# Nanobody substitutions against a Psychrobacter DUF4258 protein

The target was a DUF4258 domain-containing protein from Psychrobacter.

Target sequence: MLKPTYHFEKRIAQRGISRAMVKWTIDNGEIKGDKFITTRKIIRSIISKMNARITKLDRLKTKFKHFNVARLIDKARNRLLVQKKIALKILAKGGVVVVVDNAALITAYDVDSYKKY

Starting nanobody: QVQLQESGGGLVQAGDSLRLSCAASGRGFNLYYMGWFRQAPGKEREFVAASGSSTYYADSVKGRFTISRNNAKNTVYLQMNSLKPEDTAVYYCVAELVGLLGFVSAEEDYDYWGQGTQVTVSS

Computed backbone of the complex, before any changes:
């Protein structure tokens, strides 16, 4: 029933890594074995793609502003803005590594700590 | 970002069966609990079933509903047998990372929700 989630959350809190940063890293990071890795290079590349998508959504919103789809376009745009804010926080840390084993989150840490291994 | 899309809802008679599907977009699908909540007209959302490291069912559906998943297709299924009029509801697919989920039955623990699919069971 309960999972030992507070142990993982304690570890990431001690390192200044939020739940949002963990999810972002799993969604966007490079997969190396049982690790998901976001480096400065990866993060900057993804932010660039996010900016391009935001521009496209702004253009589509203008084209469809009188339709119910405009509301969906706003939701997608706001989601990207939230994700970009998370990406900028990860970038400020220099990147994040999330270590998994099957369905279990094992730990997470800054990329600089990873490079020492 | 995980996106969830339900399908398979509809109108059926009491005693019938129905199979709901939920397609998930994104990666790391095997790291998630996937599940179902439902909301009947005028009622609060209630937990139905979840599948991840273990499988859980609400008491009201045990023995009638079966949750299953196909990780290769990023899809979770809800097989609903012996349907009753009180099963009438909007069914929502939900997802959350196994390591971040405190209680499988707590709707506030799930960050990812589908748009819902209507199931109507006539008497």
């Amino acid at each position: 029933m309960l999972k030992p989630t507070y142990h993982f959350e304690k570890r990431i809190a001690q390192r200044g890594i939020s739940r949002a940063m963990v999810k972002w890293t799993i969604d966007n990071g490079e997969i190396k074995g049982d690790k998901f890795i976001t480096t400065r290079k990866i993060i900057r590349s993804i932010i660039s793609k996010m900016n391009a998508r935001i521009t496209k959504l702004d253009r589509l919103k203008t084209k469809f502003k009188h339709f119910n789809v405009a509301r969906l376009i706003d939701k997608a745009r706001n989601r990207l803005l939230v994700q970009k804010k998370i990406a900028l926080k990860i970038l400020a840390k220099g990147g994040v590594v999330v270590v998994v084993d099957n369905a279990a989150l094992i730990t997470a840490y800054d990329v600089d700590s990873y490079k020492k291994y | 970002q995980v996106q969830l899309q339900e399908s398979g809802g509809g109108l059926v008679q009491a005693g019938d069966s129905l199979r709901l599907s939920c397609a998930a977009s994104g990666r790391g699908f095997n790291l998630y609990y996937m599940g179902w909540f439902r909301q009947a007209p005028g009622k609060e959302r209630e937990f139905v079933a979840a599948s991840g490291s273990s499988t859980y069912y609400a008491d009201s559906v045990k023995g009638r509903f079966t949750i299953s998943r196909n990780n290769a297709k990023n899809t979770v299924y809800l097989q609903m047998n012996s349907l009753k009029p009180e099963d009438t509801a909007v069914y929502y697919c939900v997802a959350e990372l196994v390591g971040l989920l405190g209680f499988v039955s707590a709707e506030e623990d799930y960050d990812y929700w589908g748009q819902g699919t209507q199931v109507t069971v006539s008497s």

Every structure and binding outcome here was computed, and none comes from an experiment.

## The binder's CDR loops

Carrying L101V in CDR3 (residues are numbered sequentially along each chain), the binder was predicted to bind much like its parent, the starting nanobody. Valine shortened the side chain but kept it hydrophobic. Neither version settled into a reliable pose, and the parent stayed.

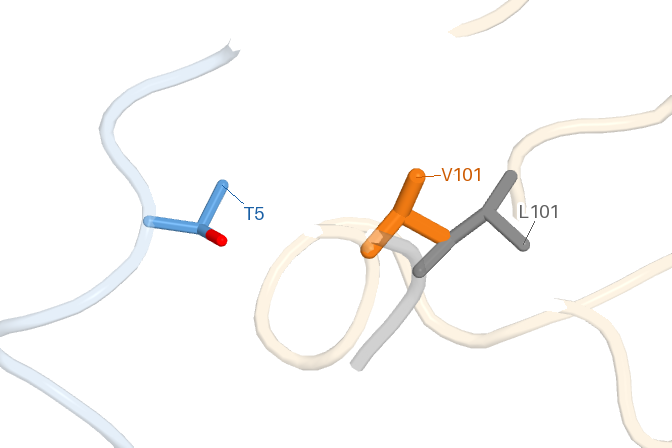
L101V near target Thr5, with the old side chain in gray, the new one in orange and the target in blue. The close-ups each come from a single predicted structure, whose polar contacts are dashed; a bond that most other predictions lack is treated as absent in the text.

The next design paired Y56S in CDR2 with G99R in CDR3. Computed verdict: a loss. An aromatic ring was removed and a flexible glycine became large and charged, but without a dependable pose neither could be blamed.

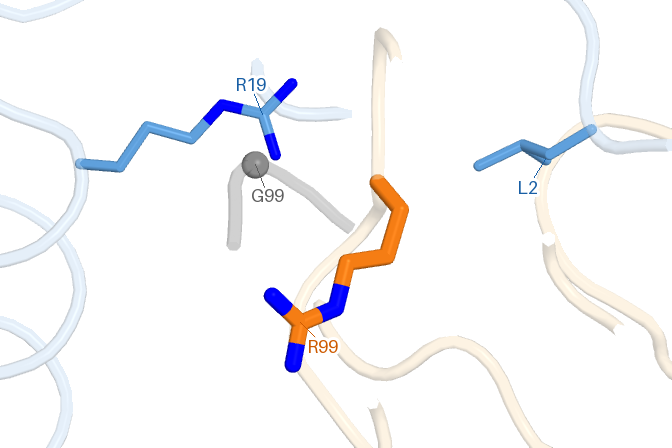
G99R with target Leu2 and Arg19, the old binder overlaid on the new pose.

For L31A in CDR1 with D111G in CDR3, predicted binding worsened. These removed hydrophobic bulk and a negative charge, respectively. The binder's placement remained uncertain, so contacts offered no explanation.

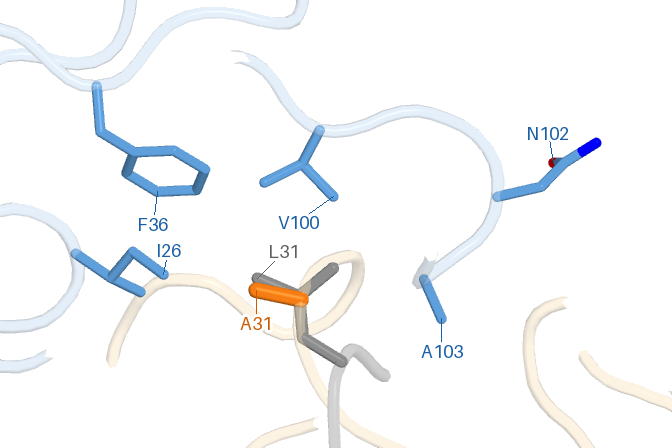
L31A with target Ile26, Phe36, Val100, Asn102 and Ala103.

Applied to the parent, Y33R in CDR1 and L100R in CDR3 disfavored binding in the model. Adding positive charges may have suited this lysine- and arginine-rich target poorly, though there was no trustworthy pose to check that against.

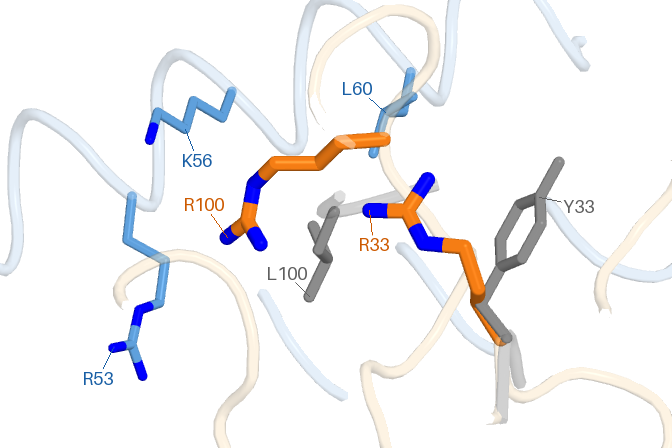
L100R and Y33R with target Arg53, Lys56 and Leu60, the old binder overlaid on the new pose.

When the binder carried R27K in CDR1 and D111P in CDR3, its expected affinity fell. Lysine kept the charge but lacked arginine's broad hydrogen-bonding group, while proline removed an acid and constrained the backbone. The pose was again unresolved.

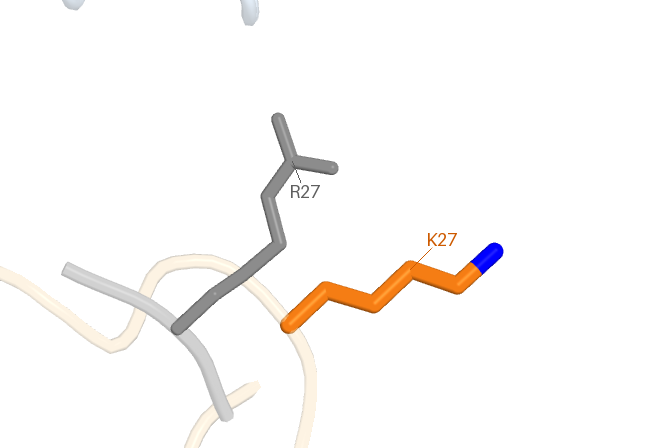
R27K, with the old binder overlaid on the new pose and no target residue close enough to draw.

The N30Q variant kept roughly the parent's predicted affinity. Lengthening this CDR1 amide by a methylene did not produce a convincing pose, and the starting nanobody remained the parent.

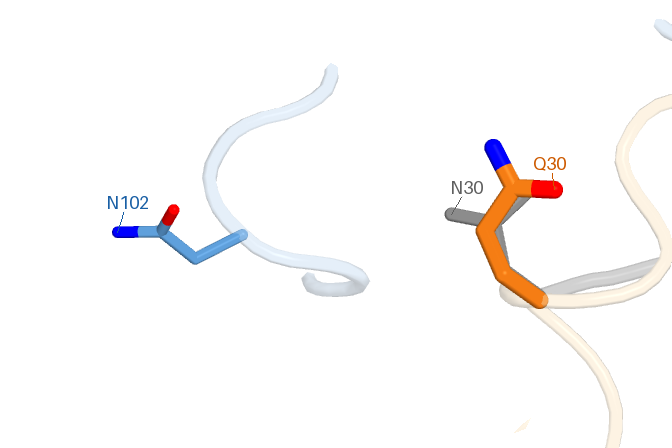
N30Q beside target Asn102.

## The target's helices and N-terminus

Carrying N30R and L100F, the binder was predicted to bind better than the parent. A credible pose emerged, with binder Arg30 hydrogen-bonding to the backbone of target Asn102. Binder Phe100 lay against the target's helical residues Phe8, Glu9, Ile12, Arg19, Val22 and Lys23, and its backbone hydrogen-bonded to Arg19.

A broad ring plausibly suited this mix of hydrophobic residues and long charged side chains better than leucine or arginine. The substitutions were not tested separately, so they shared the credit, and both were carried forward.

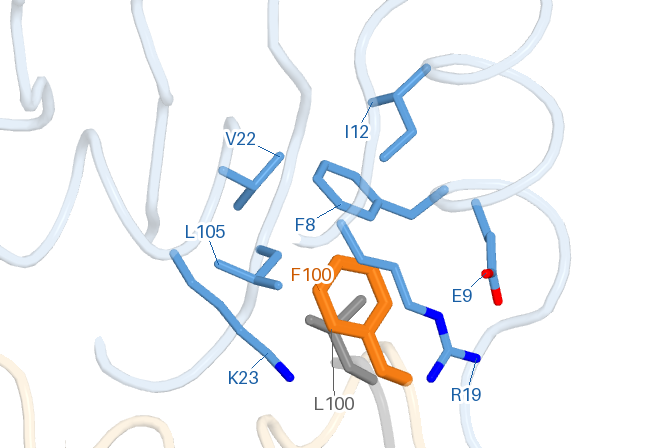
L100F among target Phe8, Glu9, Ile12, Arg19, Val22 and Lys23.

Next came F103D in CDR3. Computed verdict: a gain. Both phenylalanine and aspartate rested against target Met1, so the contacts did not explain the difference. An acid may have been more comfortable near the target's positively charged N-terminus. This design became the parent.

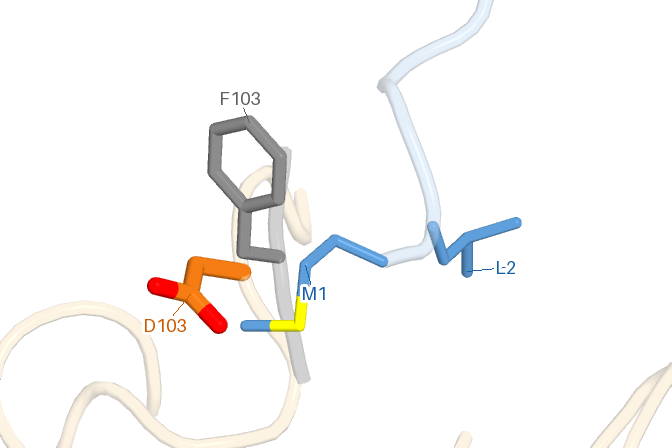
F103D beside target Met1 and Leu2.

## The target's strands and adjoining loop

With L31Y, predicted binding held about level. Binder Leu31 had touched target Phe36, Val100 and Ala103. Tyrosine kept those contacts and reached Asn102 and Leu105, while binder Arg27 picked up target Phe36. Leucine apparently covered this largely hydrophobic patch well enough, and the parent was retained.

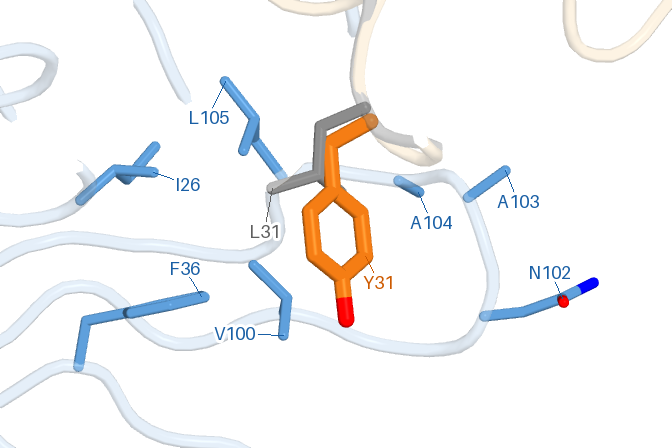
L31Y against target Phe36, Val100, Asn102, Ala103 and Leu105.

## Around target Lys3, Tyr6 and Lys23

Applied together, Y56Q and E96D strongly disfavored modelled binding. In the parent, binder Tyr56 only grazed target Met1 and Leu2, while Glu96 in CDR3 formed a salt bridge with target Lys23. The variant no longer had a reliable pose. The shorter aspartate may have failed to reach the lysine, although losing the tyrosine could also have mattered.

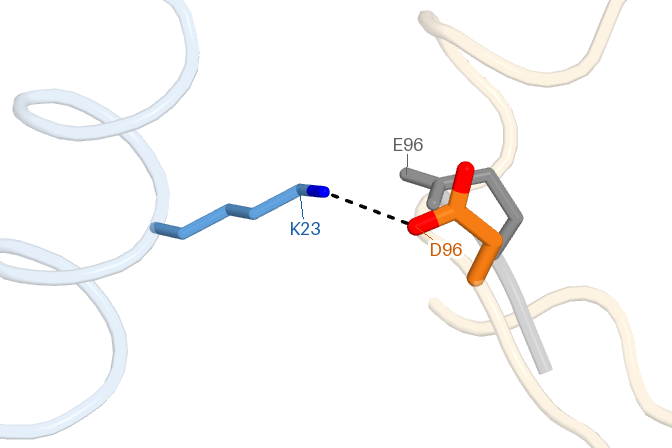
E96D near target Lys23.

When the binder carried V98I and L101G in CDR3, its expected affinity rose. Val98 had made no consistent contact, whereas the longer Ile98 reached target Tyr6. Leu101 had only brushed target Leu2, Lys3 and Pro4, whereas Gly101 hydrogen-bonded through its backbone to target Glu9. Removing the side chain, which the earlier valine had merely shortened, may have let the loop sit closer.

Elsewhere, binder Arg27, Arg30 and Tyr33 gained packing on target Phe36, Ala103 and Lys3, respectively. Binder Phe100 gave up its contact with Val22 and its hydrogen bond to Arg19. The pair entered the parent together, with their separate contributions unknown.

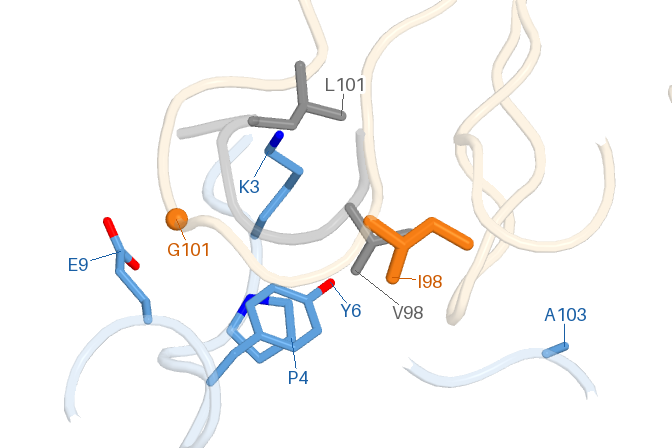
L101G and V98I with target Lys3, Pro4, Tyr6 and Glu9, the old binder overlaid on the new pose.

The Y33F and G52S variant lost a great deal of predicted affinity. Binder Phe33 still lay on target Lys3 but lacked the hydroxyl that had hydrogen-bonded to target Tyr6. Position 52 in CDR2 made no lasting contact as either residue, yet neighboring Ser53 also lost its hydrogen bond to Tyr6.

Binder Glu96 switched its salt bridge from target Lys23 to Lys3, and binder Leu97 left target Leu105. The missing hydroxyl was a plausible cause, but serine could equally have distorted CDR2. The parent stayed.

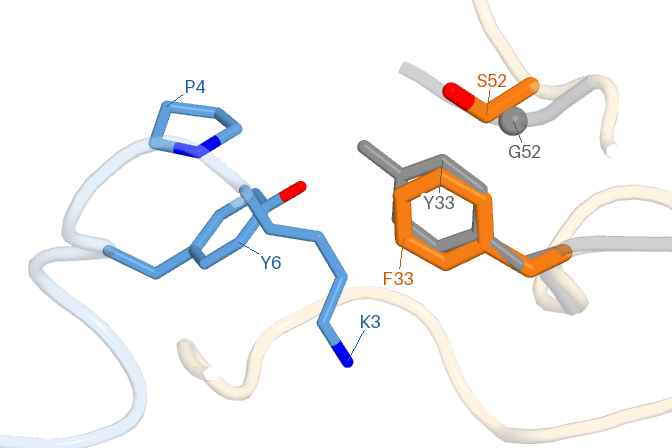
Y33F and G52S near target Lys3, Pro4 and Tyr6.

Carrying G99F and Y112Q in CDR3, the binder was predicted to bind far worse than the parent. Gly99 had only skimmed target Tyr6, Phe8 and Glu9, while Phe99 packed against Tyr6, Ala104 and Leu105. Gln112 lost the contact that Tyr112 had made with target Lys23.

Despite new contacts at the target's N-terminus, Tyr6 lost its hydrogen bond to binder Tyr33 and its packing with Ile98, and binder Leu97 left target Val22. The added ring may have displaced its neighbors, though the change at 112 could also have been costly.

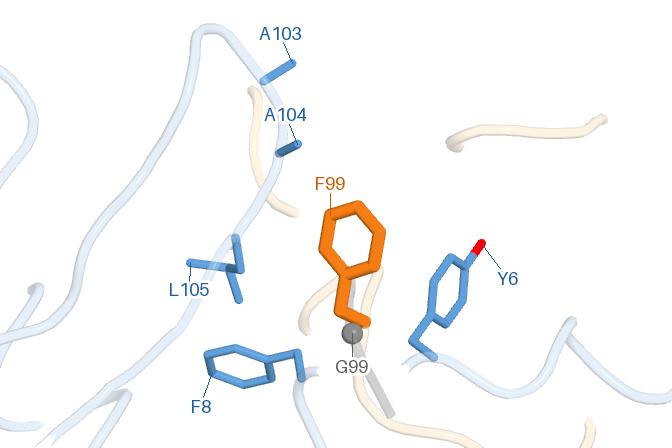
G99F with target Tyr6, Phe8, Ala104 and Leu105.

Then came Y32H in CDR1 with D111E. Computed verdict: a loss. Histidine gave up tyrosine's faint contact with target Lys23, while Glu111 preserved aspartate's salt bridge to that lysine. These small local changes explained little. Farther away, contacts with target Met1 grew, but binder Tyr33 lost its bond to Tyr6, Arg30 left Ala103 and Leu97 left Val22, suggesting a shifted fit.

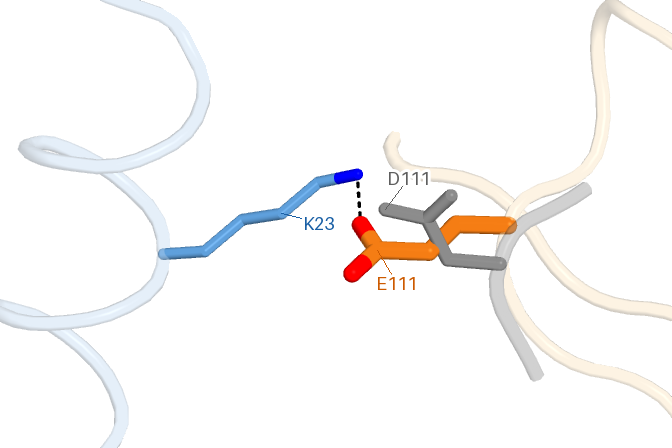
D111E beside target Lys23.

## The target's loops and the Val22–Ile26 surface

For R30T with V104Y in CDR3, predicted binding worsened sharply. Binder Arg30 had packed on target Asn102 and Ala103 and hydrogen-bonded to the Asn102 backbone, whereas the short threonine hardly reached them. Binder Val104 had paired backbone to backbone with target Met1 and packed on Met1 and Lys3, whereas tyrosine merely grazed Leu2, perhaps being too bulky.

Binder Tyr33 also lost target Lys3 and Tyr6, and framework Phe47 lost Met1. New packing on target Ile26 and Val22 did not compensate, and either substitution could have driven the decline.

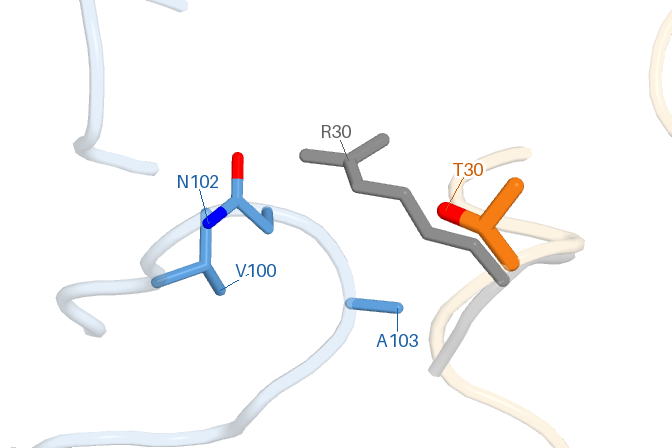
R30T with target Val100, Asn102 and Ala103.

Applied to the parent, L97M and D109G in CDR3 strongly disfavored computed binding. Met97 kept leucine's contacts with target Lys23, Ile26 and Leu105 but lost Val22. Gly109 abolished aspartate's salt bridge with target Lys3. The lost charge, a poorer fit of the unbranched methionine, or both could have been responsible.

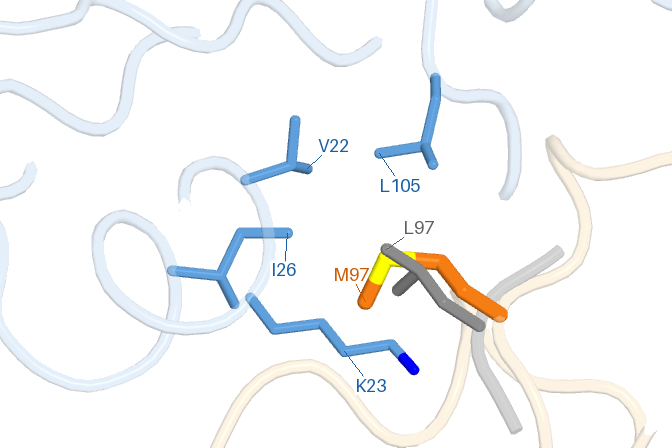
L97M against target Val22, Lys23, Ile26 and Leu105.

## The whole interface

The best design carried N30R, V98I, L100F, L101G and F103D. Its predicted binding was far better than the starting nanobody's, although the interface was modelled with only moderate confidence.

Best design: QVQLQESGGGLVQAGDSLRLSCAASGRGFRLYYMGWFRQAPGKEREFVAASGSSTYYADSVKGRFTISRNNAKNTVYLQMNSLKPEDTAVYYCVAELIGFGGDVSAEEDYDYWGQGTQVTVSS

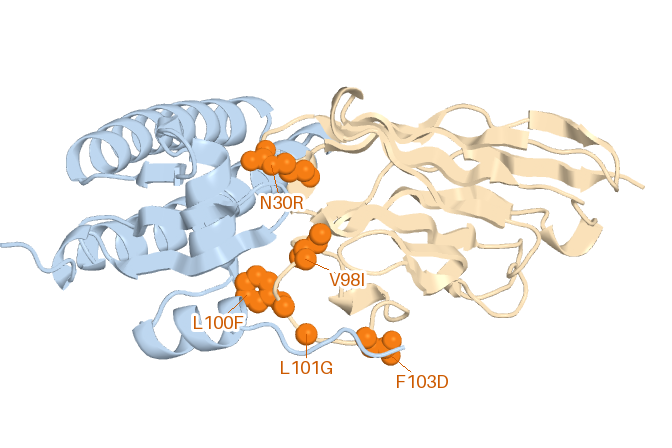
The complex, with the target in pale blue, the binder in pale orange and the substituted side chains as orange spheres.

The predictions favored hydrophobic side chains at the center: Phe100 on the target's helices, Leu97 by target Val22, Ile26 and Leu105, and Ile98 on Tyr6. Leucine sufficed at binder position 31. Around these sat acids, with binder Glu96 facing target Arg19 and Lys23, Asp111 facing Lys23, Asp109 facing Lys3, and Asp103 bonding to the Met1 backbone.

The favored design also used long arginines at 27 and 30 to reach target backbone, hydroxyls at 33 and 53 for target Tyr6, and Tyr112 against Lys23. Glycines at 101 and 102 and the compact Val104 accompanied backbone hydrogen bonds to target Glu9, Lys3 and Met1.

The predictions argued against bulk at binder positions 99 and 104, arginine in the middle of CDR3, shortening or removing the acids, and disturbing the hydrogen bonds to target Tyr6. Those cautions all came from paired substitutions, so each remains an inference about the individual position.